# Interface mutations in a nanobody designed against a DUF4254 protein

Target, a DUF4254 domain-containing protein from Gemmatimonadota: MAETVGSLADKLSIVELKIYHMQEQADRADADAEFRARCLDRLSVLRAQRDDLAEELTTLLADVASGRVVPKVYRQFKMYNDPQYRAPS

Starting nanobody (VHH): QVQLQESGGGLVQPGGSLRLSCIASGRTSGLLAMGWFRQVPGKERTFVSGIGLGLGSTYYVNSVKGRFTISRDRAKNTVYLQMNSLKPEDTAVYYCAAHSFSERKTYWGQGTQVTVSS

Structure prediction before any mutation:
């Protein structure tokens, strides 16, 4: 499925939920070094996923602002210029 | 402050169904996501399913995909986990969690036991 601004924002929020949970696990006073190391490895993966989603959202927002993508929620009635005037550069 | 209250756990046979509920109360306007984690005694608590509180996009760990459905009732500040085709490996304490971006904090419920056994 194609992503929307809302779906990416939802994905980011759920990844944040996972990150905060894993950080709490890593910070447990009863965590031994091996458990803490596993948590940190998982955190590095989750943070990379968050960064990728944030980049994807940033790109989508730029595409929406430029008119290259028309948001599902906001149907713009031909705010673009007539195509016969605009040649691809 | 956000308070989370789970309900709906119980004992069920393999192949059975349960529906978990989680009611959020307090200062809930800052919550951006809610979800379910589960913990088997002696093991770490793990993610099961989440729902974004914007559009209601849903996410599932692979082991429950197709069997569990997360949903919400925005008016009641309640999130549900419909668990179908339950297996013995689904036995765990299920915890509701909610994430507040503005507070940079995750809130947890007290948990509800789900036991799948013949």
């Amino acid at each position: 499925m194609a992503e929307t601004v809302g779906s990416l924002a939802d994905k980011l929020s759920i990844v944040e939920l996972k990150i905060y949970h894993m950080q709490e696990q890593a910070d447990r006073a009863d965590a031994d070094a091996e458990f803490r190391a596993r948590c940190l490895d998982r955190l590095s993966v989750l943070r990379a996923q968050r960064d990728d989603l944030a980049e994807e959202l940033t790109t989508l927002l730029a595409d929406v602002a430029s008119g290259r993508v028309v948001p599902k929620v906001y149907r713009q009635f031909k705010m673009y210029n007539d195509p016969q005037y605009r040649a691809p550069s | 402050q956000v308070q989370l209250q789970e309900s709906g756990g119980g004992l069920v046979q393999p192949g059975g169904s349960l529906r978990l509920s989680c009611i959020a109360s307090g200062r809930t306007s800052g919550l951006l996501a809610m979800g379910w984690f589960r913990q088997v005694p002696g093991k770490e608590r793990t993610f099961v399913s989440g729902i974004g509180l914007g559009l209601g996009s849903t996410y599932y760990v692979n082991s429950v995909k197709g069997r569990f459905t997360i949903s919400r009732d925005r008016a009641k500040n309640t999130v549900y986990l419909q668990m179908n085709s339950l297996k013995p490996e689904d036995t765990a304490v299920y915890y509701c969690a909610a994430h507040s971006f503005s507070e940079r904090k995750t809130y947890w419920g007290q948990g509800t036991q789900v036991t799948v056994s013949s």

The site was largely helical, spanning target residues Gly6 to Glu24 along with Phe35 and Arg42. At one end, binder residues 54 to 57 in the CDR2 loop made backbone hydrogen bonds to target Asp10. In the middle, binder Ala33, Phe37, Phe47 and Tyr59 covered the hydrophobic patch around target Ile14 and Leu17. Further along, CDR3 met target Tyr20, and the framework reached target His21, Glu24, Phe35 and Arg42.

All structures and binding effects described here were computed, and none is an experimental finding. Residues are numbered sequentially along each chain, not by an antibody scheme. Each round was built on and compared with the reference, the best design up to that point.

## 1. L32A

L32A in CDR1 was predicted to strengthen binding and entered the reference. Both leucine and alanine only grazed target Ser13, but binder Phe101 gained packing against target Glu16. The benefit may have been indirect, with the smaller side chain letting CDR3 settle differently.

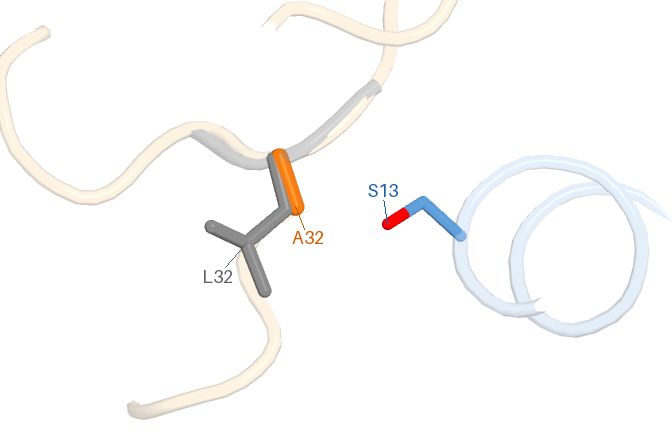
L32A beside target Ser13, with the old side chain in gray, the new one in orange and the target in blue. Each close-up shows one of several predicted models, with close polar atoms joined by dashes; the description keeps to bonds found in a majority of the models.

## 2. L55D and G56E

Together, L55D and G56E in CDR2 were predicted to weaken binding greatly and were discarded. Binder Leu55 had packed against target Gly6 and Ser7, and both positions had made backbone hydrogen bonds to target Asp10. The variant could not be placed reliably, possibly because Asp10 repelled the two added carboxylates.

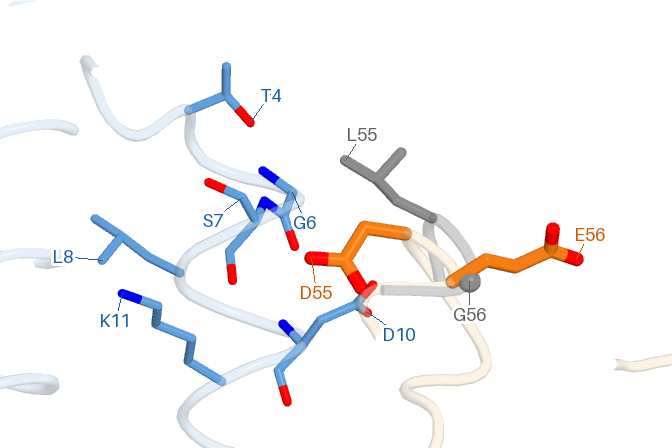
L55D and G56E laid onto the reference pose, near target Gly6, Ser7, Asp10 and Lys11.

## 3. G52K

G52K in CDR2 sharply weakened predicted binding, so the reference stood. The glycine had lain at the edge of contact with target Asp10 and Ile14, and no dependable complex emerged with lysine. A long side chain probably had no room so close to the helix.

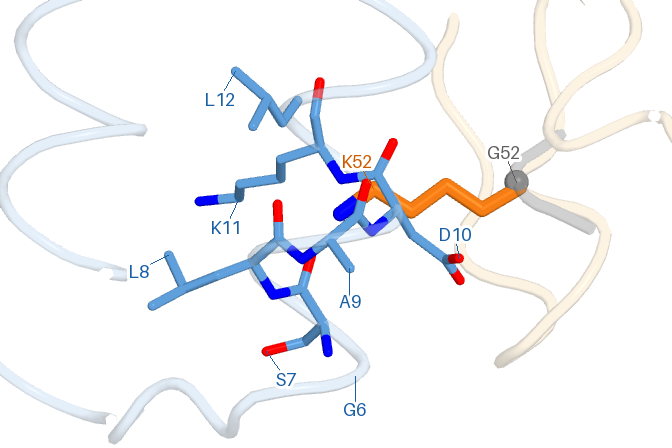
G52K superimposed on the reference pose, with target residues Gly6 to Leu12.

## 4. G52N and G54R

The CDR2 pair G52N and G54R was predicted to weaken binding severely and was dropped. Binder Gly52 had brushed target Asp10 and Ile14, while the Gly54 backbone had bonded to that aspartate. The variant's placement was uncertain. Replacing either glycine could have crowded the interface or disfavored the loop's shape.

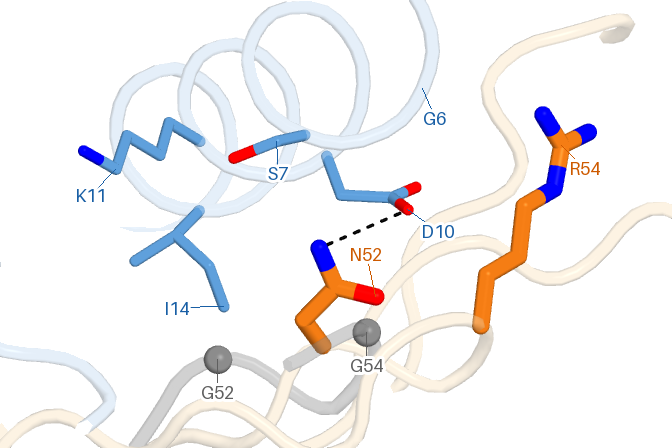
G52N and G54R with target Ser7, Asp10, Lys11 and Ile14.

## 5. A33D and L55S

Combining A33D in CDR1 with L55S in CDR2 greatly weakened modelled binding, and neither was kept. Binder Ala33 had rested against target Ser13 and Ile14, and binder Leu55 against target Gly6 and Ser7. No reliable arrangement was found. Burying a charge and losing nonpolar packing were both plausible costs, which this round could not separate.

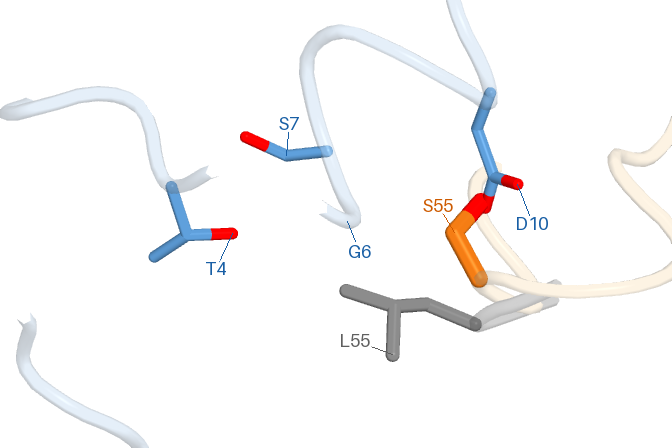
L55S laid onto the reference pose, near target Thr4, Gly6, Ser7 and Asp10.

## 6. L55S

L55S alone was also predicted to weaken binding greatly and was rejected. Without leucine's packing against target Gly6 and Ser7, the model gave no well-defined complex. This mutation was thus enough to cause a large loss in this background, leaving the separate effect of A33D unknown.

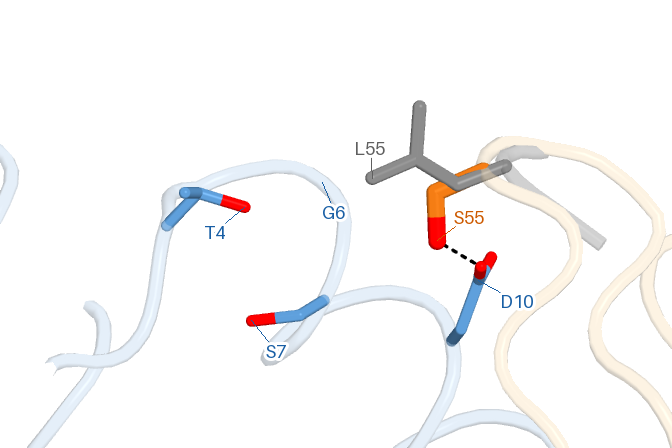
L55S with target Thr4, Gly6, Ser7 and Asp10.

## 7. S57T

S57T in CDR2 was predicted to strengthen binding and joined L32A in the reference. Threonine preserved serine's packing and its backbone and side-chain hydrogen bonds with target Asp10, and added packing against target Lys11. Binder Tyr59 lost its packing on that lysine and a hydrogen bond to its backbone. The extra methyl group, with the hydroxyl retained, apparently outweighed this loss.

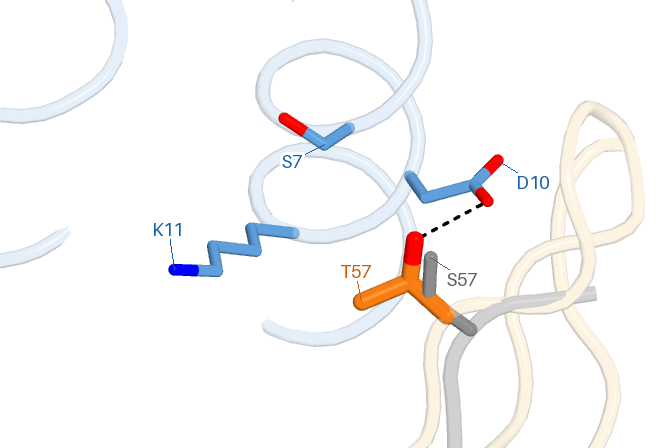
S57T with target Ser7, Asp10 and Lys11.

## 8. L55T and T106L

Predicted binding weakened with L55T in CDR2 and T106L in CDR3, and the pair was set aside. Binder Thr55 added a hydrogen bond to target Asp10 and packed against target Gly6, but no longer Ser7. Binder Leu106 replaced marginal contacts with packing against target Leu17, Tyr20 and His21, while binder Phe101 lost target Glu16. The new contacts evidently did not offset the losses, though neither mutation was isolated.

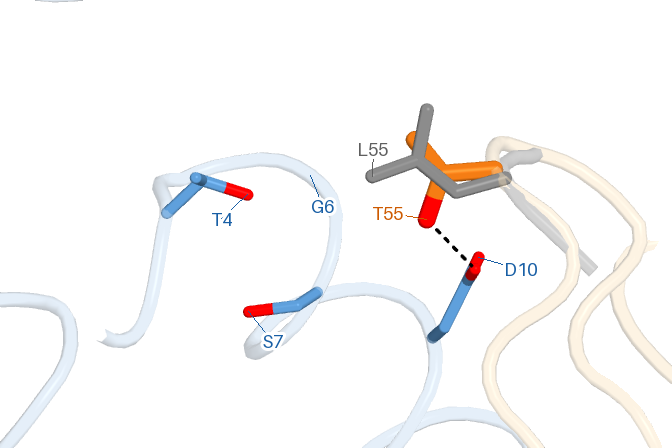
L55T with target Thr4, Gly6, Ser7 and Asp10.

## 9. L55S and H99S

L55S, paired with H99S in CDR3, was predicted to weaken binding and was not adopted. Binder Ser55 kept target Gly6 and the backbone bond to target Asp10, but lost Ser7. Binder His99 had packed against target Glu16, Leu17 and Tyr20, whereas serine reached only Tyr20. Binder Phe101 also lost target Glu16.

Reduced packing was a plausible cause. Unlike in round 6, a complex could be modelled with L55S, perhaps helped by binder Thr57.

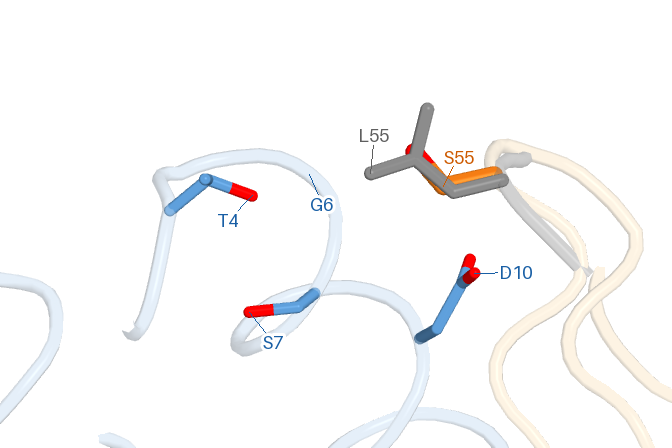
L55S beside target Thr4, Gly6, Ser7 and Asp10.

## 10. G50F

G50F in CDR2 was predicted to weaken binding severely, leaving the reference unchanged. The glycine had only skimmed target Ile14, and the variant had no credible placement. Although phenylalanine suits isoleucine chemically, its ring probably needed space that the helix already occupied.

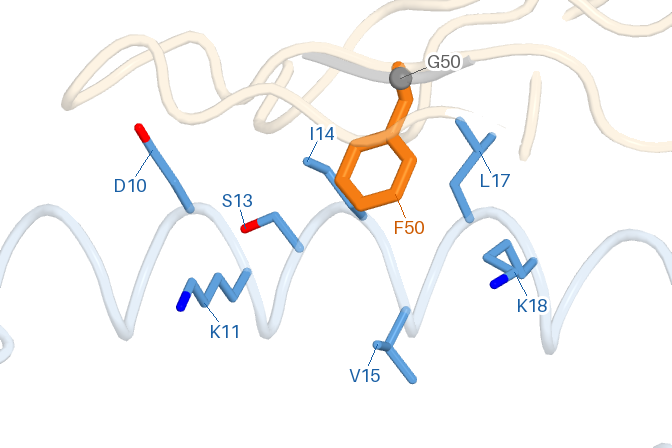
G50F overlaid on the reference pose, near target Lys11, Ile14, Leu17 and Lys18.

## 11. G52L and F101K

With G52L in CDR2 and F101K in CDR3, computed binding weakened greatly, and both were discarded. Binder Gly52 had lain near target Asp10 and Ile14, and binder Phe101 had packed against target Glu16. The new contacts could not be assigned with confidence. Charged, polar and nonpolar replacements of Gly52 had now all accompanied large losses, suggesting a size limit, although only lysine was tested alone.

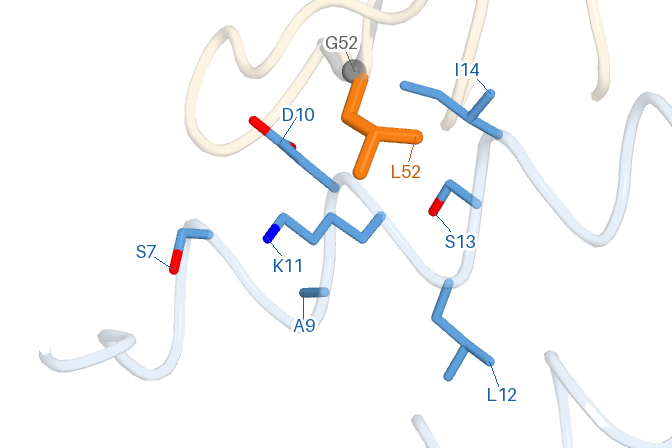
G52L laid onto the reference pose, near target Asp10, Lys11, Ser13 and Ile14.

## 12. A33L

A33L in CDR1 was predicted to weaken binding sharply and was not retained. Alanine's methyl group had fitted against target Ser13 and Ile14, whereas leucine yielded no trustworthy complex. The small side chain probably filled the available space already.

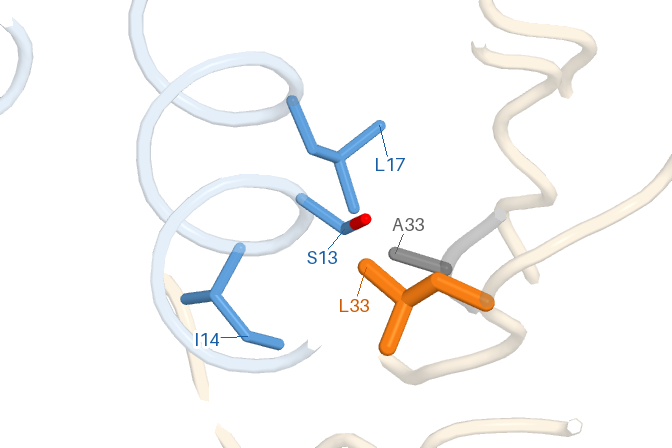
A33L with target Ser13, Ile14 and Leu17.

## 13. A32K

A32K in CDR1 left predicted binding essentially unchanged, so alanine stayed. Lysine, like alanine, made only glancing contact with target Ser13, and binder Arg45 gained a hydrogen bond to target His21 without evident benefit. Tolerance of this long side chain suggested that smaller size alone did not explain round 1.

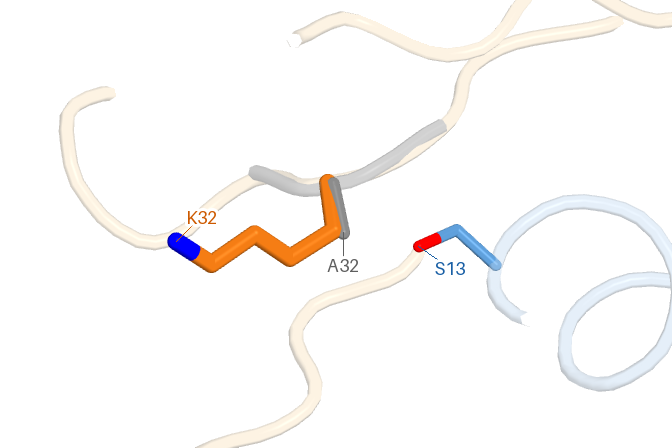
A32K beside target Ser13.

## 14. K105L

K105L in CDR3 made no appreciable difference to predicted binding and was not carried forward. Both side chains scarcely reached target Tyr20. The position seemed too peripheral for the exchange of a charge for a hydrophobic group to matter.

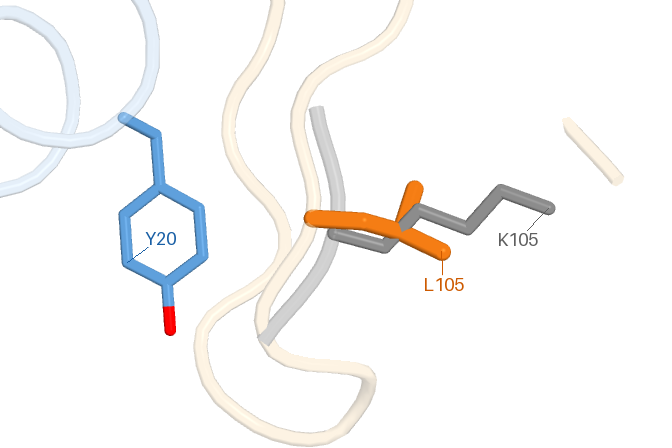
K105L beside target Tyr20.

## 15. T57L

T57L in CDR2 was predicted to weaken binding greatly, and threonine was retained. Leucine kept the packing and backbone bond with target Asp10 and reached target Ser7, but lost the side-chain hydrogen bond to Asp10 and the packing against target Lys11. Since serine also lacked that packing, the missing hydroxyl or the added bulk probably explained the size of the loss.

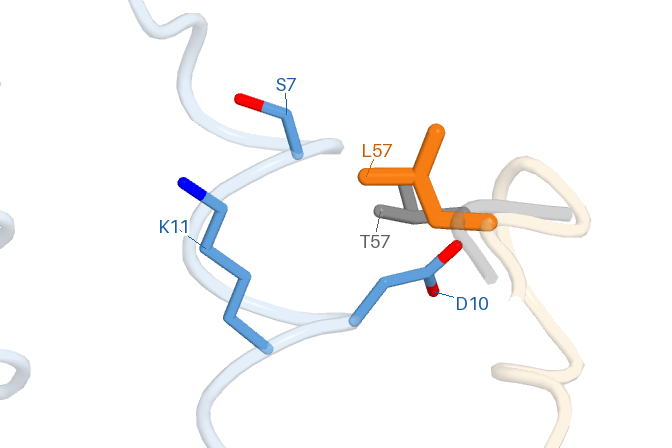
T57L with target Ser7, Asp10 and Lys11.

## 16. R104G

Predicted binding was about the same after R104G in CDR3, and the reference stood. Arginine in the reference and glycine in the variant both touched target Tyr20 only lightly. Binder Lys105 and Thr106 gained packing against target Tyr20 and Leu17, respectively, while binder Phe101 lost target Glu16. These shifts may have cancelled out.

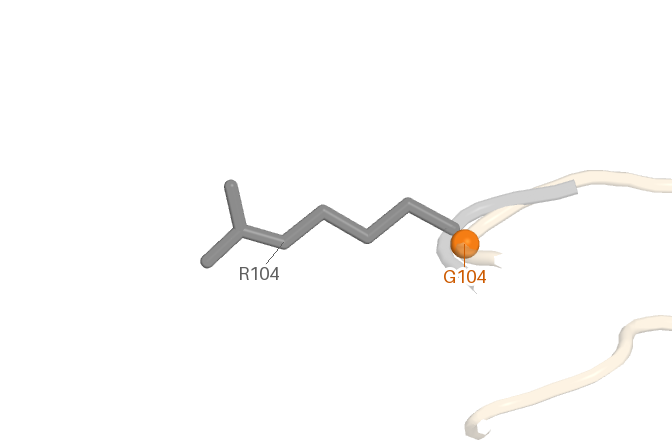
R104G, with no target residue near enough to be drawn.

## 17. G50M

G50M in CDR2 greatly weakened predicted binding and was rejected. Glycine had made slight contact with target Ile14, and the methionine variant could not be positioned reliably. A flexible side chain thus fared like the rigid ring of round 10, supporting a lack of room as the cause.

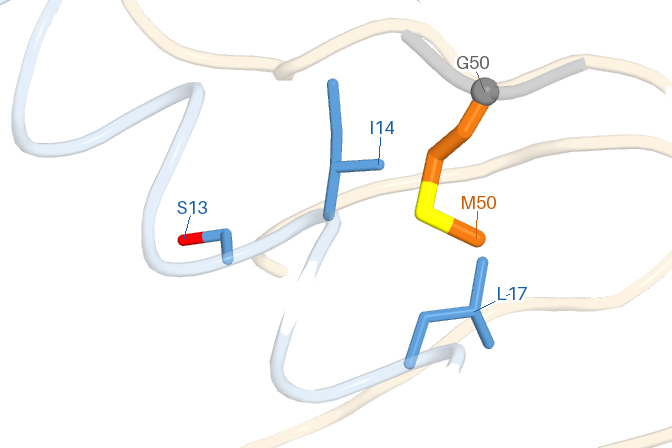
G50M superimposed on the reference pose, near target Ser13, Ile14 and Leu17.

## 18. H99F and F101S

The CDR3 mutations H99F and F101S were predicted to strengthen binding, and both entered the reference. Binder Phe99 packed against target Glu16, Leu17 and Tyr20, as histidine had. Binder Ser101 gave up target Glu16 and made no consistent contact, while binder Arg104 gained a hydrogen bond to target Tyr20. A more hydrophobic ring may have suited the target's leucine and tyrosine better, but the gain could not be assigned to either mutation.

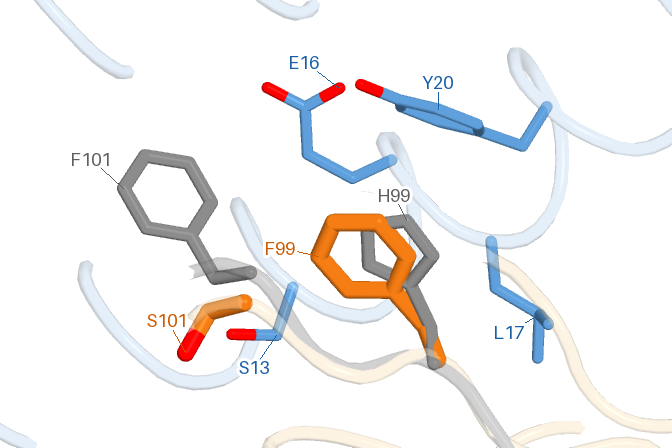
H99F and F101S with target Ser13, Glu16, Leu17 and Tyr20.

## 19. T57S and F99S

T57S in CDR2 with F99S in CDR3 was predicted to weaken binding greatly, and neither was kept. Binder Ser57 held its bonds to target Asp10 but lost target Lys11. Binder Ser99 still met target Leu17 and Tyr20 but lost Glu16, and binder Arg104 no longer bonded to target Tyr20. Both mutations removed nonpolar surface, a likely cost consistent with rounds 7 and 9.

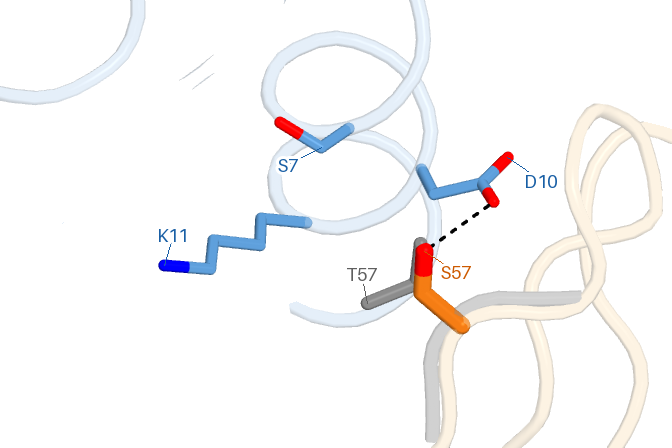
T57S with target Ser7, Asp10 and Lys11.

## The best design

The overall best design came from round 18 and carried L32A, S57T, H99F and F101S. It was predicted to bind far more strongly than the starting nanobody, and its interface was modelled with confidence.

Final sequence: QVQLQESGGGLVQPGGSLRLSCIASGRTSGLAAMGWFRQVPGKERTFVSGIGLGLGTTYYVNSVKGRFTISRDRAKNTVYLQMNSLKPEDTAVYYCAAFSSSERKTYWGQGTQVTVSS

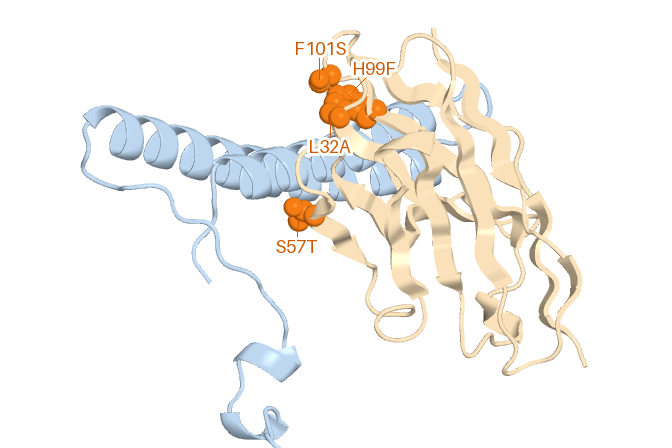
The whole final complex, with the target in pale blue, the binder in pale orange and the side chains that differ from the start as orange spheres.

## What this target wants from a binder

The predictions favored a CDR2 loop that held target Asp10 through the backbone of binder residues 54 to 57. Threonine did best among the residues tried at binder position 57, offering a hydroxyl to Asp10 and packing against target Lys11. Leucine was preferred at binder position 55, next to target Gly6. In CDR3, the favored designs placed a ring at position 99 against target Glu16, Leu17 and Tyr20, with phenylalanine doing best in combination with binder Ser101.

The framework supplied much of the remaining modelled interface. Binder Phe37, Phe47 and Trp108 laid aromatic rings along target Ile14, Leu17, Lys18 and His21, and binder Glu44 formed a salt bridge with target Arg42. These positions were never varied, nor was binder Tyr59 beside target Ile14, so their preferences remained untested.

Where the helix passed closest, the predictions favored small binder residues: alanine at 33 and glycine at 50 and 52. They disfavored bulk at those positions, a pair of acidic residues beside target Asp10, and leucine in place of binder Thr57. Sparse contact did not by itself mark a position as free to change, since binder positions 32, 104 and 105 tolerated substitution, whereas every variant that replaced Gly50 or Gly52 was predicted to bind far more weakly.